Mutating a minibinder against an archaeal metal-binding protein

The target is a metal-binding protein from Archaea.

Target sequence: MPKHFKRGVKREHHFLKGLEKPLEEIARIPGVKKVIPGRIYASDSRGFEIKVTRETQTGLKLVAKSDGSVQEVFLVVDKADRKGVWREIESLAEEWGK

Starting binder sequence: QSPFVDIVESFVGDNKSINVAIDKKEKTLYIFISIDGELVDSLDKEYTPESLDKQLEKFLEFIKKEYEDEELEKQAEKFVELVKKQ

Folding the sequences together gives this model.
Amino acid sequence: MPKHFKRGVKREHHFLKGLEKPLEEIARIPGVKKVIPGRIYASDSRGFEIKVTRETQTGLKLVAKSDGSVQEVFLVVDKADRKGVWREIESLAEEWGK
Amino acid sequence: QSPFVDIVESFVGDNKSINVAIDKKEKTLYIFISIDGELVDSLDKEYTPESLDKQLEKFLEFIKKEYEDEELEKQAEKFVELVKKQ
């Protein structure tokens, strides 16, 4: 575990590699203004999963799992769009689980 | 307008995390604070060159007051210097 977190200006280096394409799809959902990477930590479960965990003051928070790691992801979404974006993410996540 | 940001940093202590992001095109600072994996506060705020320095100083004061963690303070100070340099 790095005690000093990575700093960078390139967004691809901030996301777990397995999450880049799924998060690009999420970024294209109408209403999603920003997709902001958060902390990365180890998971006790393997596999792929993206889940909306809660609404925030600025949008929605996701937990995204890939290959035994988890990344927090913060979406900026205006309040009026949050329910629609949430449902669309659930639909995408179900599609990816096939 | 891009859905991605230019500068990202995560600060992690015991059971707390702070995630900070800056979008230079839209001149917006984002801060997300979590305790025990639960988001307890979030902020997005447009900035000018002058107000960004002020907001970053407030961020440093918040970290010093809330966490009392010297290593975290050093990490946050280096982040602020990086932002000012860019």

Every structure and binding outcome here comes from computation rather than experiment.

Trial 1. The starting binder, the first baseline, receives glutamine 86 to valine and is predicted to bind about as well as before. Neither side chain makes a lasting contact with the target from this position at the binder's C-terminus, which probably explains why trading polar for hydrophobic matters so little. The mutation is not kept.

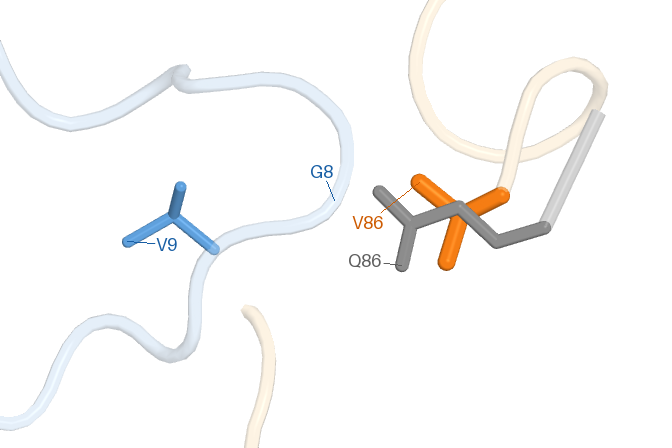
Glutamine 86 to valine with target Gly8 and Val9; close-ups show the old side chain in gray, the new in orange and target residues in blue. The close-ups each come from a single predicted structure, whose polar contacts are dashed; a bond that most other predictions lack is treated as absent in the text.

Trial 2. Together, aspartate 6 to lysine, glutamate 9 to aspartate and glutamate 38 to methionine are predicted to harm binding. In the baseline, binder Glu9 and Glu38 form salt bridges with target Arg7 and Arg54 respectively, while binder Asp6 grazes target Lys10. The variant cannot be placed reliably, but reversing, shortening and removing acidic groups beside basic residues plausibly weakens their attraction.

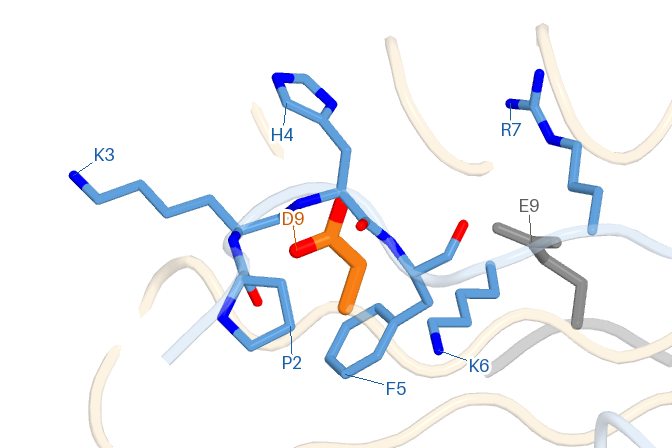
Glutamate 9 to aspartate, overlaid on the earlier pose, with target residues Pro2 through Arg7.

Trial 3. The variant with valine 5 to phenylalanine, aspartate 6 to glutamate and glutamate 71 to arginine is expected to bind less strongly than the baseline. Binder Val5 rests against target Ile36, whereas binder Asp6 is peripheral and Glu71 has no stable partner. A phenyl ring may be too bulky for the valine's place, though no dependable structure confirms this.

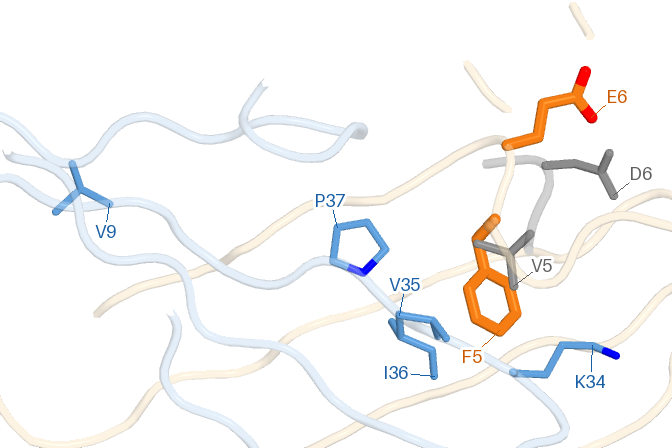
Valine 5 to phenylalanine and aspartate 6 to glutamate, with target Val9 and Lys34 through Pro37.

Trial 4. With lysine 78 to tyrosine and phenylalanine 79 to aspartate, predicted binding is looser than the baseline's. Both positions lie in the binder's second helix without holding the target, and the variant's placement is uncertain, so contacts offer no explanation. Replacing an aromatic ring with a charge could disturb the binder's own fold.

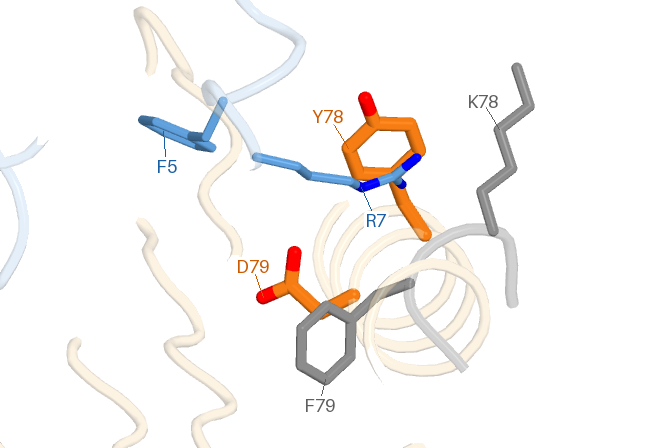
Lysine 78 to tyrosine and phenylalanine 79 to aspartate, overlaid on the earlier pose, with target Phe5 and Arg7.

Trial 5. For binding to the target, aspartate 6 to asparagine with phenylalanine 32 to leucine is computed to be detrimental. Phe32, on the binder's third strand, lies against the hydrophobic target residues Ile36 and Phe74. Leucine may cover that patch less fully, but the variant has no trustworthy pose, and the charge lost at binder position 6 could also contribute.

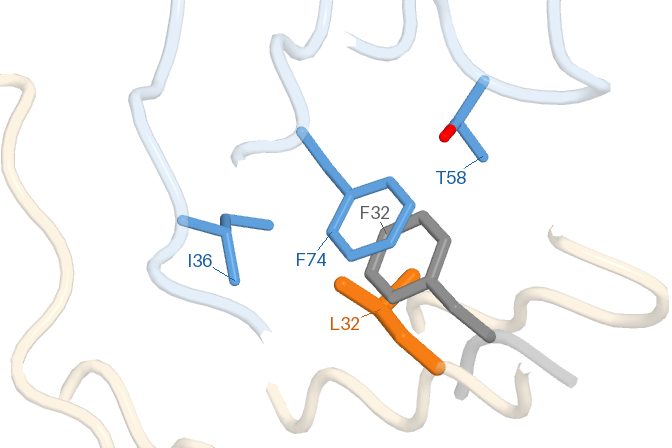
Phenylalanine 32 to leucine, with target Ile36, Thr58 and Phe74.

Trial 6. The isoleucine 7 to tyrosine variant is predicted to bind more strongly than the baseline. Ile7, on the binder's first strand, only brushes target Val9, and the tyrosine finds no consistent partner. Nearby, binder Ser10 gains a hydrogen bond to the backbone of target Arg39, while binder Glu9 stops packing against target Arg7. The benefit therefore seems indirect, perhaps through how the strand settles. Tyr7 joins the baseline.

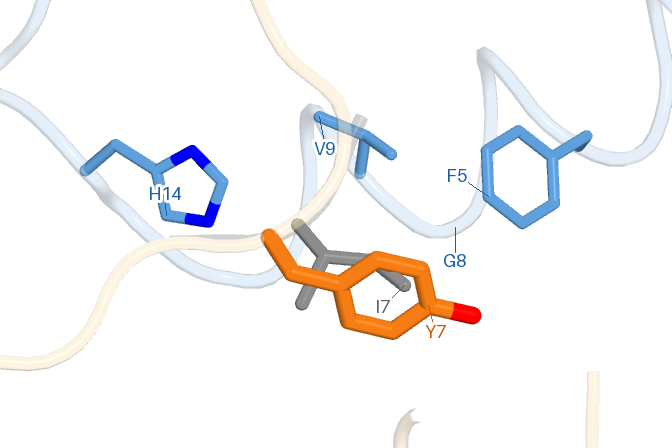
Isoleucine 7 to tyrosine, with target Phe5, Gly8, Val9 and His14.

Trial 7. Valine 8 to serine, serine 42 to threonine and aspartate 44 to glutamate give tighter modelled binding, and all are carried forward. Binder Ser8 loses valine's contact with target His14 but stays against target Pro37 and hydrogen-bonds to its backbone. On the binder's fourth strand, Thr42 turns glancing contacts into a hydrogen bond with target Thr56 and packing against Gly59. The longer binder Glu44 trades contact with target Thr58 for a salt bridge to Lys33. The binder also shifts, extending its Phe32 onto target Leu75 and Val76 while its Asn19 releases target Gly38 and Arg39. No single mutation can take the credit.

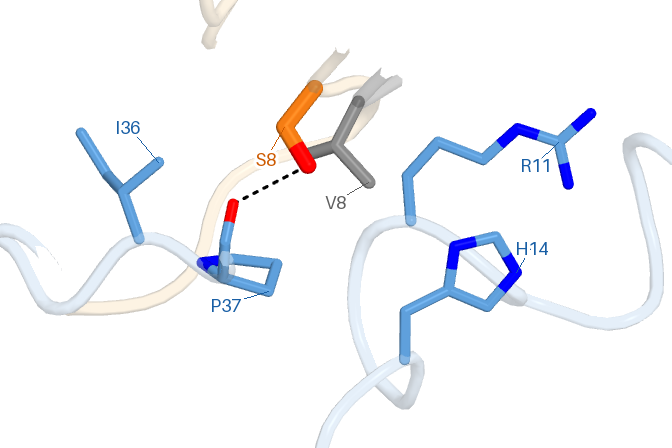
Valine 8 to serine, with target Arg11, His14, Ile36 and Pro37.

Trial 8. Combining alanine 21 to phenylalanine, leucine 39 to phenylalanine and aspartate 41 to glutamate is predicted to be highly detrimental. Binder Ala21 sits against target Ile36, and binder Leu39 fits among target Glu55, Thr56, Gly59 and Leu60; binder Asp41 hardly reaches the target. No reliable complex emerges. Crowding by two large rings at already occupied sites is a reasonable inference.

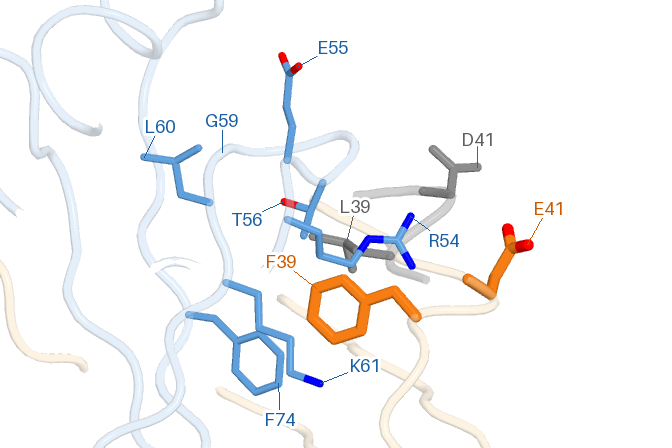
Leucine 39 to phenylalanine and aspartate 41 to glutamate, with target residues including Glu55, Thr56, Gly59 and Leu60.

Trial 9. The variant carrying glutamate 26 to lysine, serine 34 to proline and glutamate 44 to tryptophan is expected to bind far less strongly than the baseline. Binder Glu26 and Glu44 pair with target Lys34 and Lys33 respectively, and neither replacement can form those salt bridges. Binder Ser34 only skims target Lys61, but proline lacks a backbone amide hydrogen and may disrupt the third strand. With the pose unresolved, any of these could be responsible.

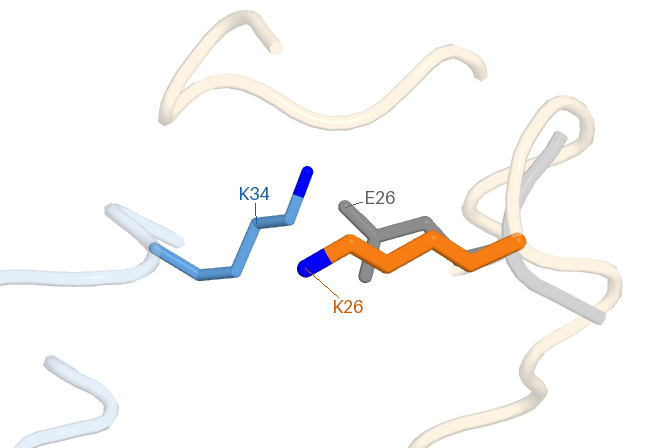
Glutamate 26 to lysine, with target Lys34.

Trial 10. With phenylalanine 32 to aspartate and threonine 42 to tyrosine, computed binding is much looser than the baseline's. Binder Phe32 spans target Ile36, Phe74, Leu75 and Val76, a nonpolar surface where burying a carboxylate should be costly. Tyrosine is also probably too long to reproduce binder Thr42's hydrogen bond to target Thr56. Both readings rest on the old contacts, since the new ones cannot be assigned.

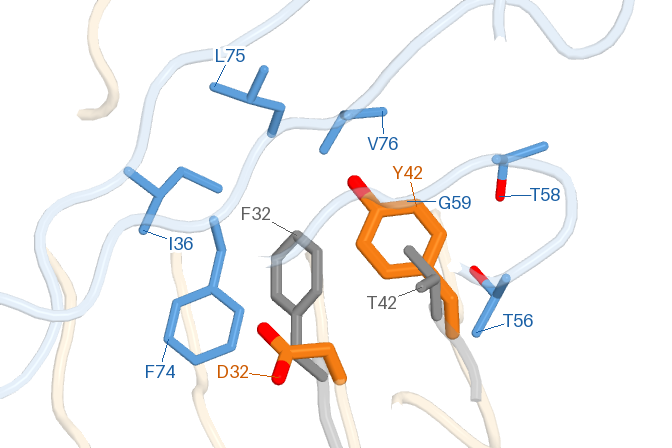
Phenylalanine 32 to aspartate and threonine 42 to tyrosine, overlaid on the earlier pose, with target residues including Ile36, Thr56 and Phe74.

Trial 11. Phenylalanine 32 to tyrosine with valine 40 to alanine is predicted to hurt binding. Binder Tyr32 keeps target Ile36 and Phe74 and hydrogen-bonds to Thr58, but gives up Leu75 and Val76. Binder position 40 loses its faint contact with target Thr56, and binder Thr42 loses its hydrogen bond there. Binder Ala21 also leaves target Ile36. The new hydroxyl bond and regained contacts with target Arg39 apparently fail to repay these losses.

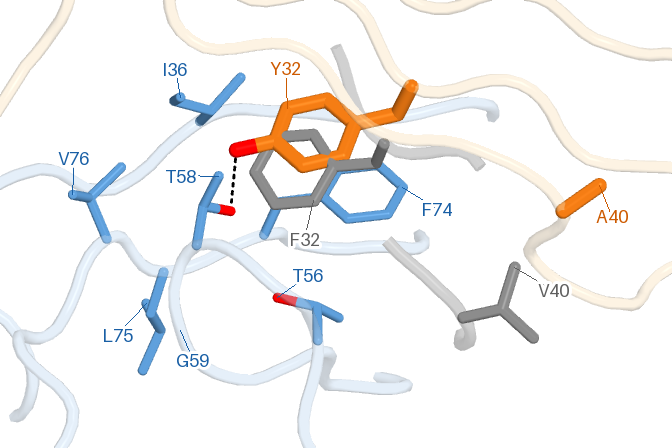
Phenylalanine 32 to tyrosine and valine 40 to alanine, with target residues including Ile36, Thr56, Thr58 and Phe74.

Trial 12. The variant with serine 10 to valine and leucine 82 to aspartate is modelled as binding less strongly than the baseline. Binder Val10 lacks serine's hydrogen bond to the target Arg39 backbone, instead touching target Gly38 and bonding backbone to backbone with Lys10. Binder Val12 also loses target Arg39. In the binder's second helix, Asp82 turns a marginal contact with target Arg11 into a salt bridge, but that may not offset the lost contacts or aspartate's poor fit in helices.

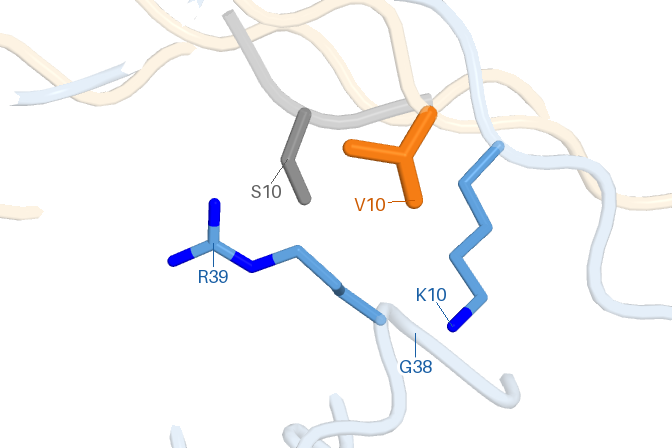
Serine 10 to valine, with target Lys10, Gly38 and Arg39.

Trial 13. Aspartate 41 to glutamate and lysine 85 to serine give tighter predicted binding, and both enter the baseline. Binder position 41 grazes target Thr56 before and after, and binder position 85 engages the target in neither form. Binder Ser8 even loses its packing against target Pro37. The contacts do not account for this gain.

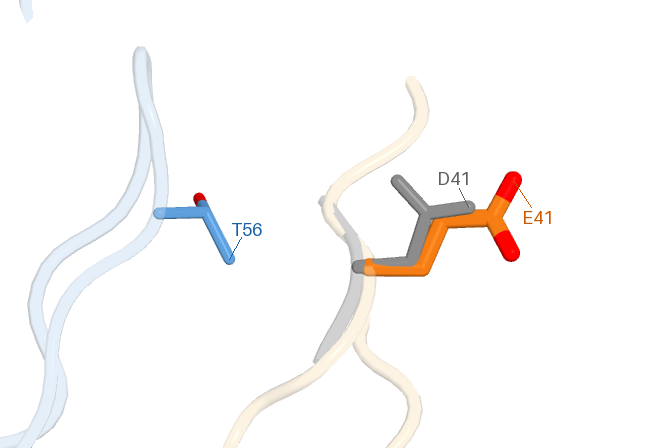
Aspartate 41 to glutamate, with the old binder overlaid on the new pose beside target Thr56.

Trial 14. For binding to the target, serine 8 to glutamate with glutamine 75 to glutamate is computed to be unfavorable. Binder Glu8 packs against target Pro37, which the serine now only brushes. However, binder Glu75 loses glutamine's contact with target Val9, and binder Asp23 no longer packs against target Lys34. Added charges may be poorly suited to nonpolar neighbors such as proline and valine.

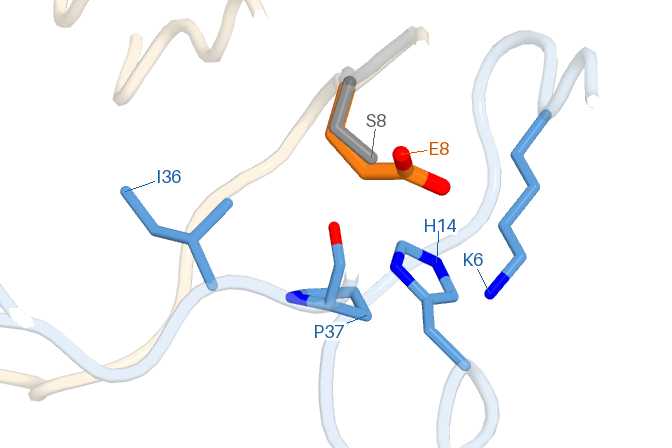
Serine 8 to glutamate, with the old binder overlaid on the new pose beside target Lys6, His14, Ile36 and Pro37.

Trial 15. The variant with aspartate 14 to glutamate, glutamate 46 to lysine and tyrosine 67 to phenylalanine is expected to bind about as strongly as the baseline, which stays unchanged. None of the new side chains holds the target. Salt bridges from binder Asp14 and Asp69 to target Arg7 disappear, while binder Ser8, Gly37 and Leu39 gain contacts with target Pro37, Lys61 and Gly59 respectively. These changes may roughly cancel.

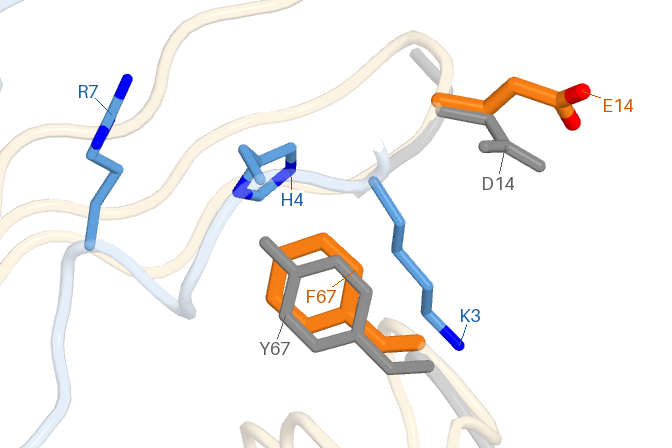
Aspartate 14 to glutamate and tyrosine 67 to phenylalanine, with target Lys3, His4 and Arg7.

Trial 16. With glutamate 38 to leucine, threonine 42 to serine and leucine 72 to aspartate, predicted binding is far looser than the baseline's. Binder Leu38 makes only a backbone hydrogen bond to target Arg54, replacing a salt bridge and packing. Binder Ser42 bonds to target Gln57 and Thr58 instead of Thr56. Binder Asp72 exchanges packing against target Gly8 for a salt bridge to Arg7. Binder Tyr30 and Phe32 also lose some packing, suggesting that the new polar contacts come with a poorer overall fit.

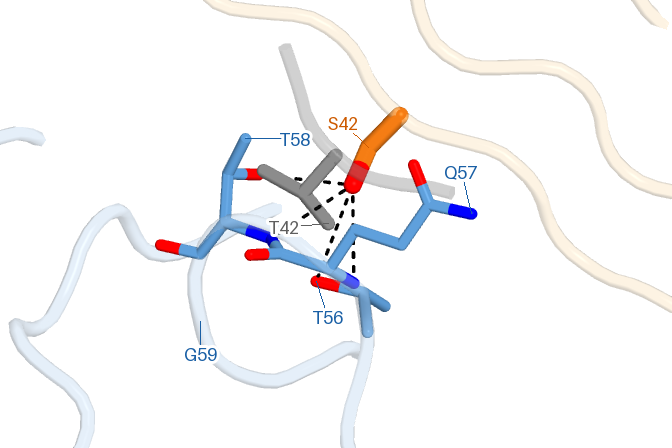
Threonine 42 to serine, with target Thr56 through Gly59.

Trial 17. Asparagine 19 to histidine with phenylalanine 32 to valine is predicted to be very damaging to binding. His19, on the binder's second strand, keeps target Phe74 and adds Gly38 and Arg39. The smaller binder Val32 reaches target Ile36 and Phe74 but misses Leu75 and Val76. The binder shifts, separating its Val5 from target Ile36 and breaking its Thr42 bond to target Thr56. New contacts elsewhere seem a poor substitute for covering the hydrophobic patch.

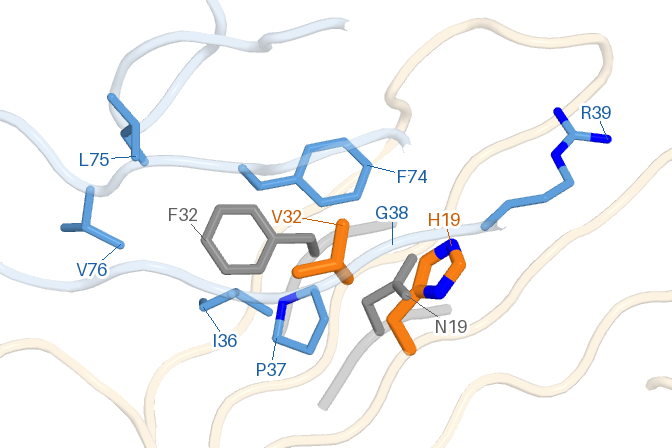
Asparagine 19 to histidine and phenylalanine 32 to valine, with target Ile36 through Arg39 and Phe74 through Val76.

Trial 18. The variant with leucine 39 to isoleucine and lysine 78 to glycine is computed to bind less strongly than the baseline. Binder Ile39 meets target Lys61 and Phe74 rather than Glu55 and Thr56. As the pose moves, binder Phe32 leaves target Leu75 and Val76, and binder Thr42 switches from target Thr56 to Gln57. Isoleucine's branching near the backbone may redirect the packing, although Gly78, which has no target partner, could also weaken the binder's helix.

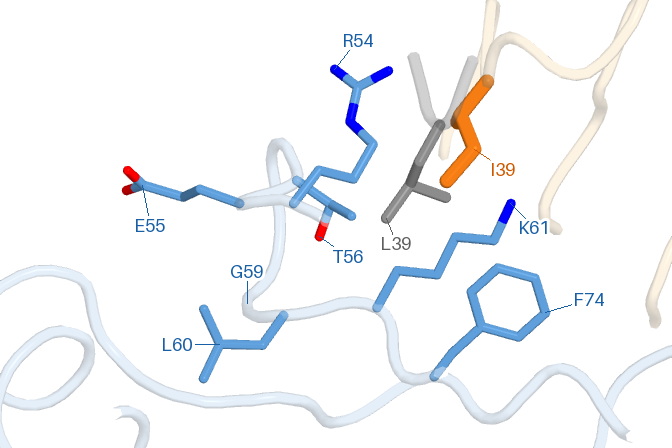
Leucine 39 to isoleucine, with target residues including Glu55, Thr56, Lys61 and Phe74.

Trial 19. Glutamate 66 to glutamine and glutamate 68 to glycine give tighter predicted binding than the baseline, and both are kept. These positions, in the binder's first helix and the following loop, have no persistent target contact before or after. Binder Leu39 gains packing against target Arg54. Reduced negative charge or a more flexible loop might help, but direct contacts leave the cause open.

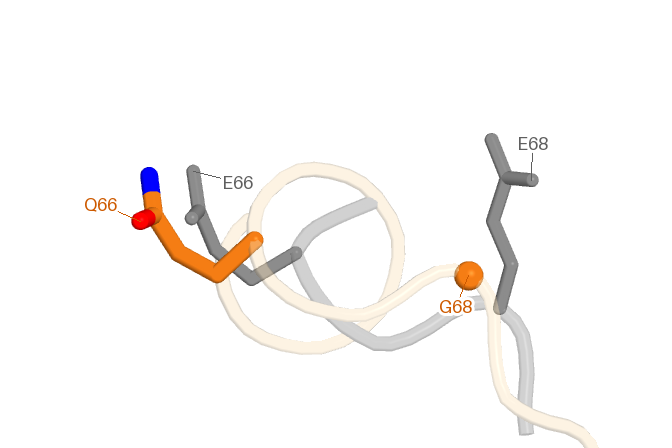
Glutamate 66 to glutamine and glutamate 68 to glycine, with no target residue close enough to draw.

The best design overall is the one from trial 19, predicted to bind far better than the start. It carries Tyr7, Ser8, Glu41, Thr42, Glu44, Gln66, Gly68 and Ser85, accumulated in trials 6, 7, 13 and 19.

Final binder sequence: QSPFVDYSESFVGDNKSINVAIDKKEKTLYIFISIDGELVETLEKEYTPESLDKQLEKFLEFIKKQYGDEELEKQAEKFVELVKSQ

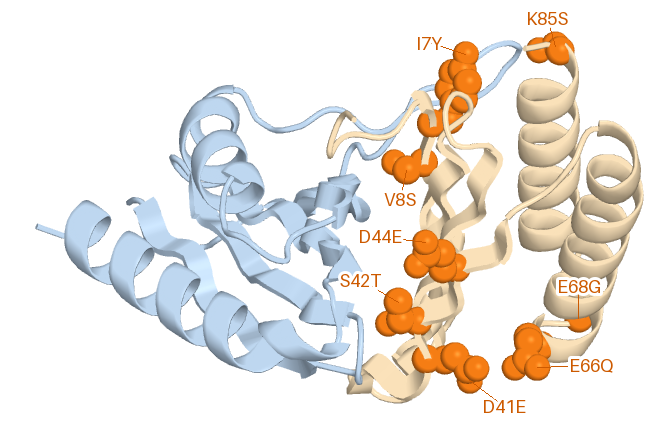
The final complex, with the target in pale blue, the binder in pale orange and side chains that differ from the start as orange spheres.

The predictions favor a binder that covers the target's hydrophobic patch at Ile36, Phe74, Leu75 and Val76. Phenylalanine at binder position 32 spans it, supported by Tyr30, Asn19 and the compact Val5 and Ala21. Variants with leucine, valine, tyrosine or aspartate at position 32 all fare worse, though each carries another mutation. Binder Pro3 and Phe4 add contacts with target Ala27, Phe15 and Val35, but are never varied.

Around that patch, the favored binder has leucine at 39, threonine at 42 and small hydroxyl-bearing serines at 8 and 10. The hydrogen bond from binder Thr42 to target Thr56 is repeatedly missing in variants predicted to be weaker. Acidic side chains suit the target's basic rim: binder Asp23 and Glu26 pair with target Lys34, binder Glu44 with target Lys33, and binder Glu9 with target Arg11.

Because most mutations come in groups, the cautions are tentative. The predictions disfavor large rings at binder positions 5, 21, 39 and 42, charge on the hydrophobic patch, loss of the acids at 26, 38 and 44, and residues likely to disrupt a strand or helix. They favor preserving the central packing over gaining a salt bridge or hydrogen bond at its expense.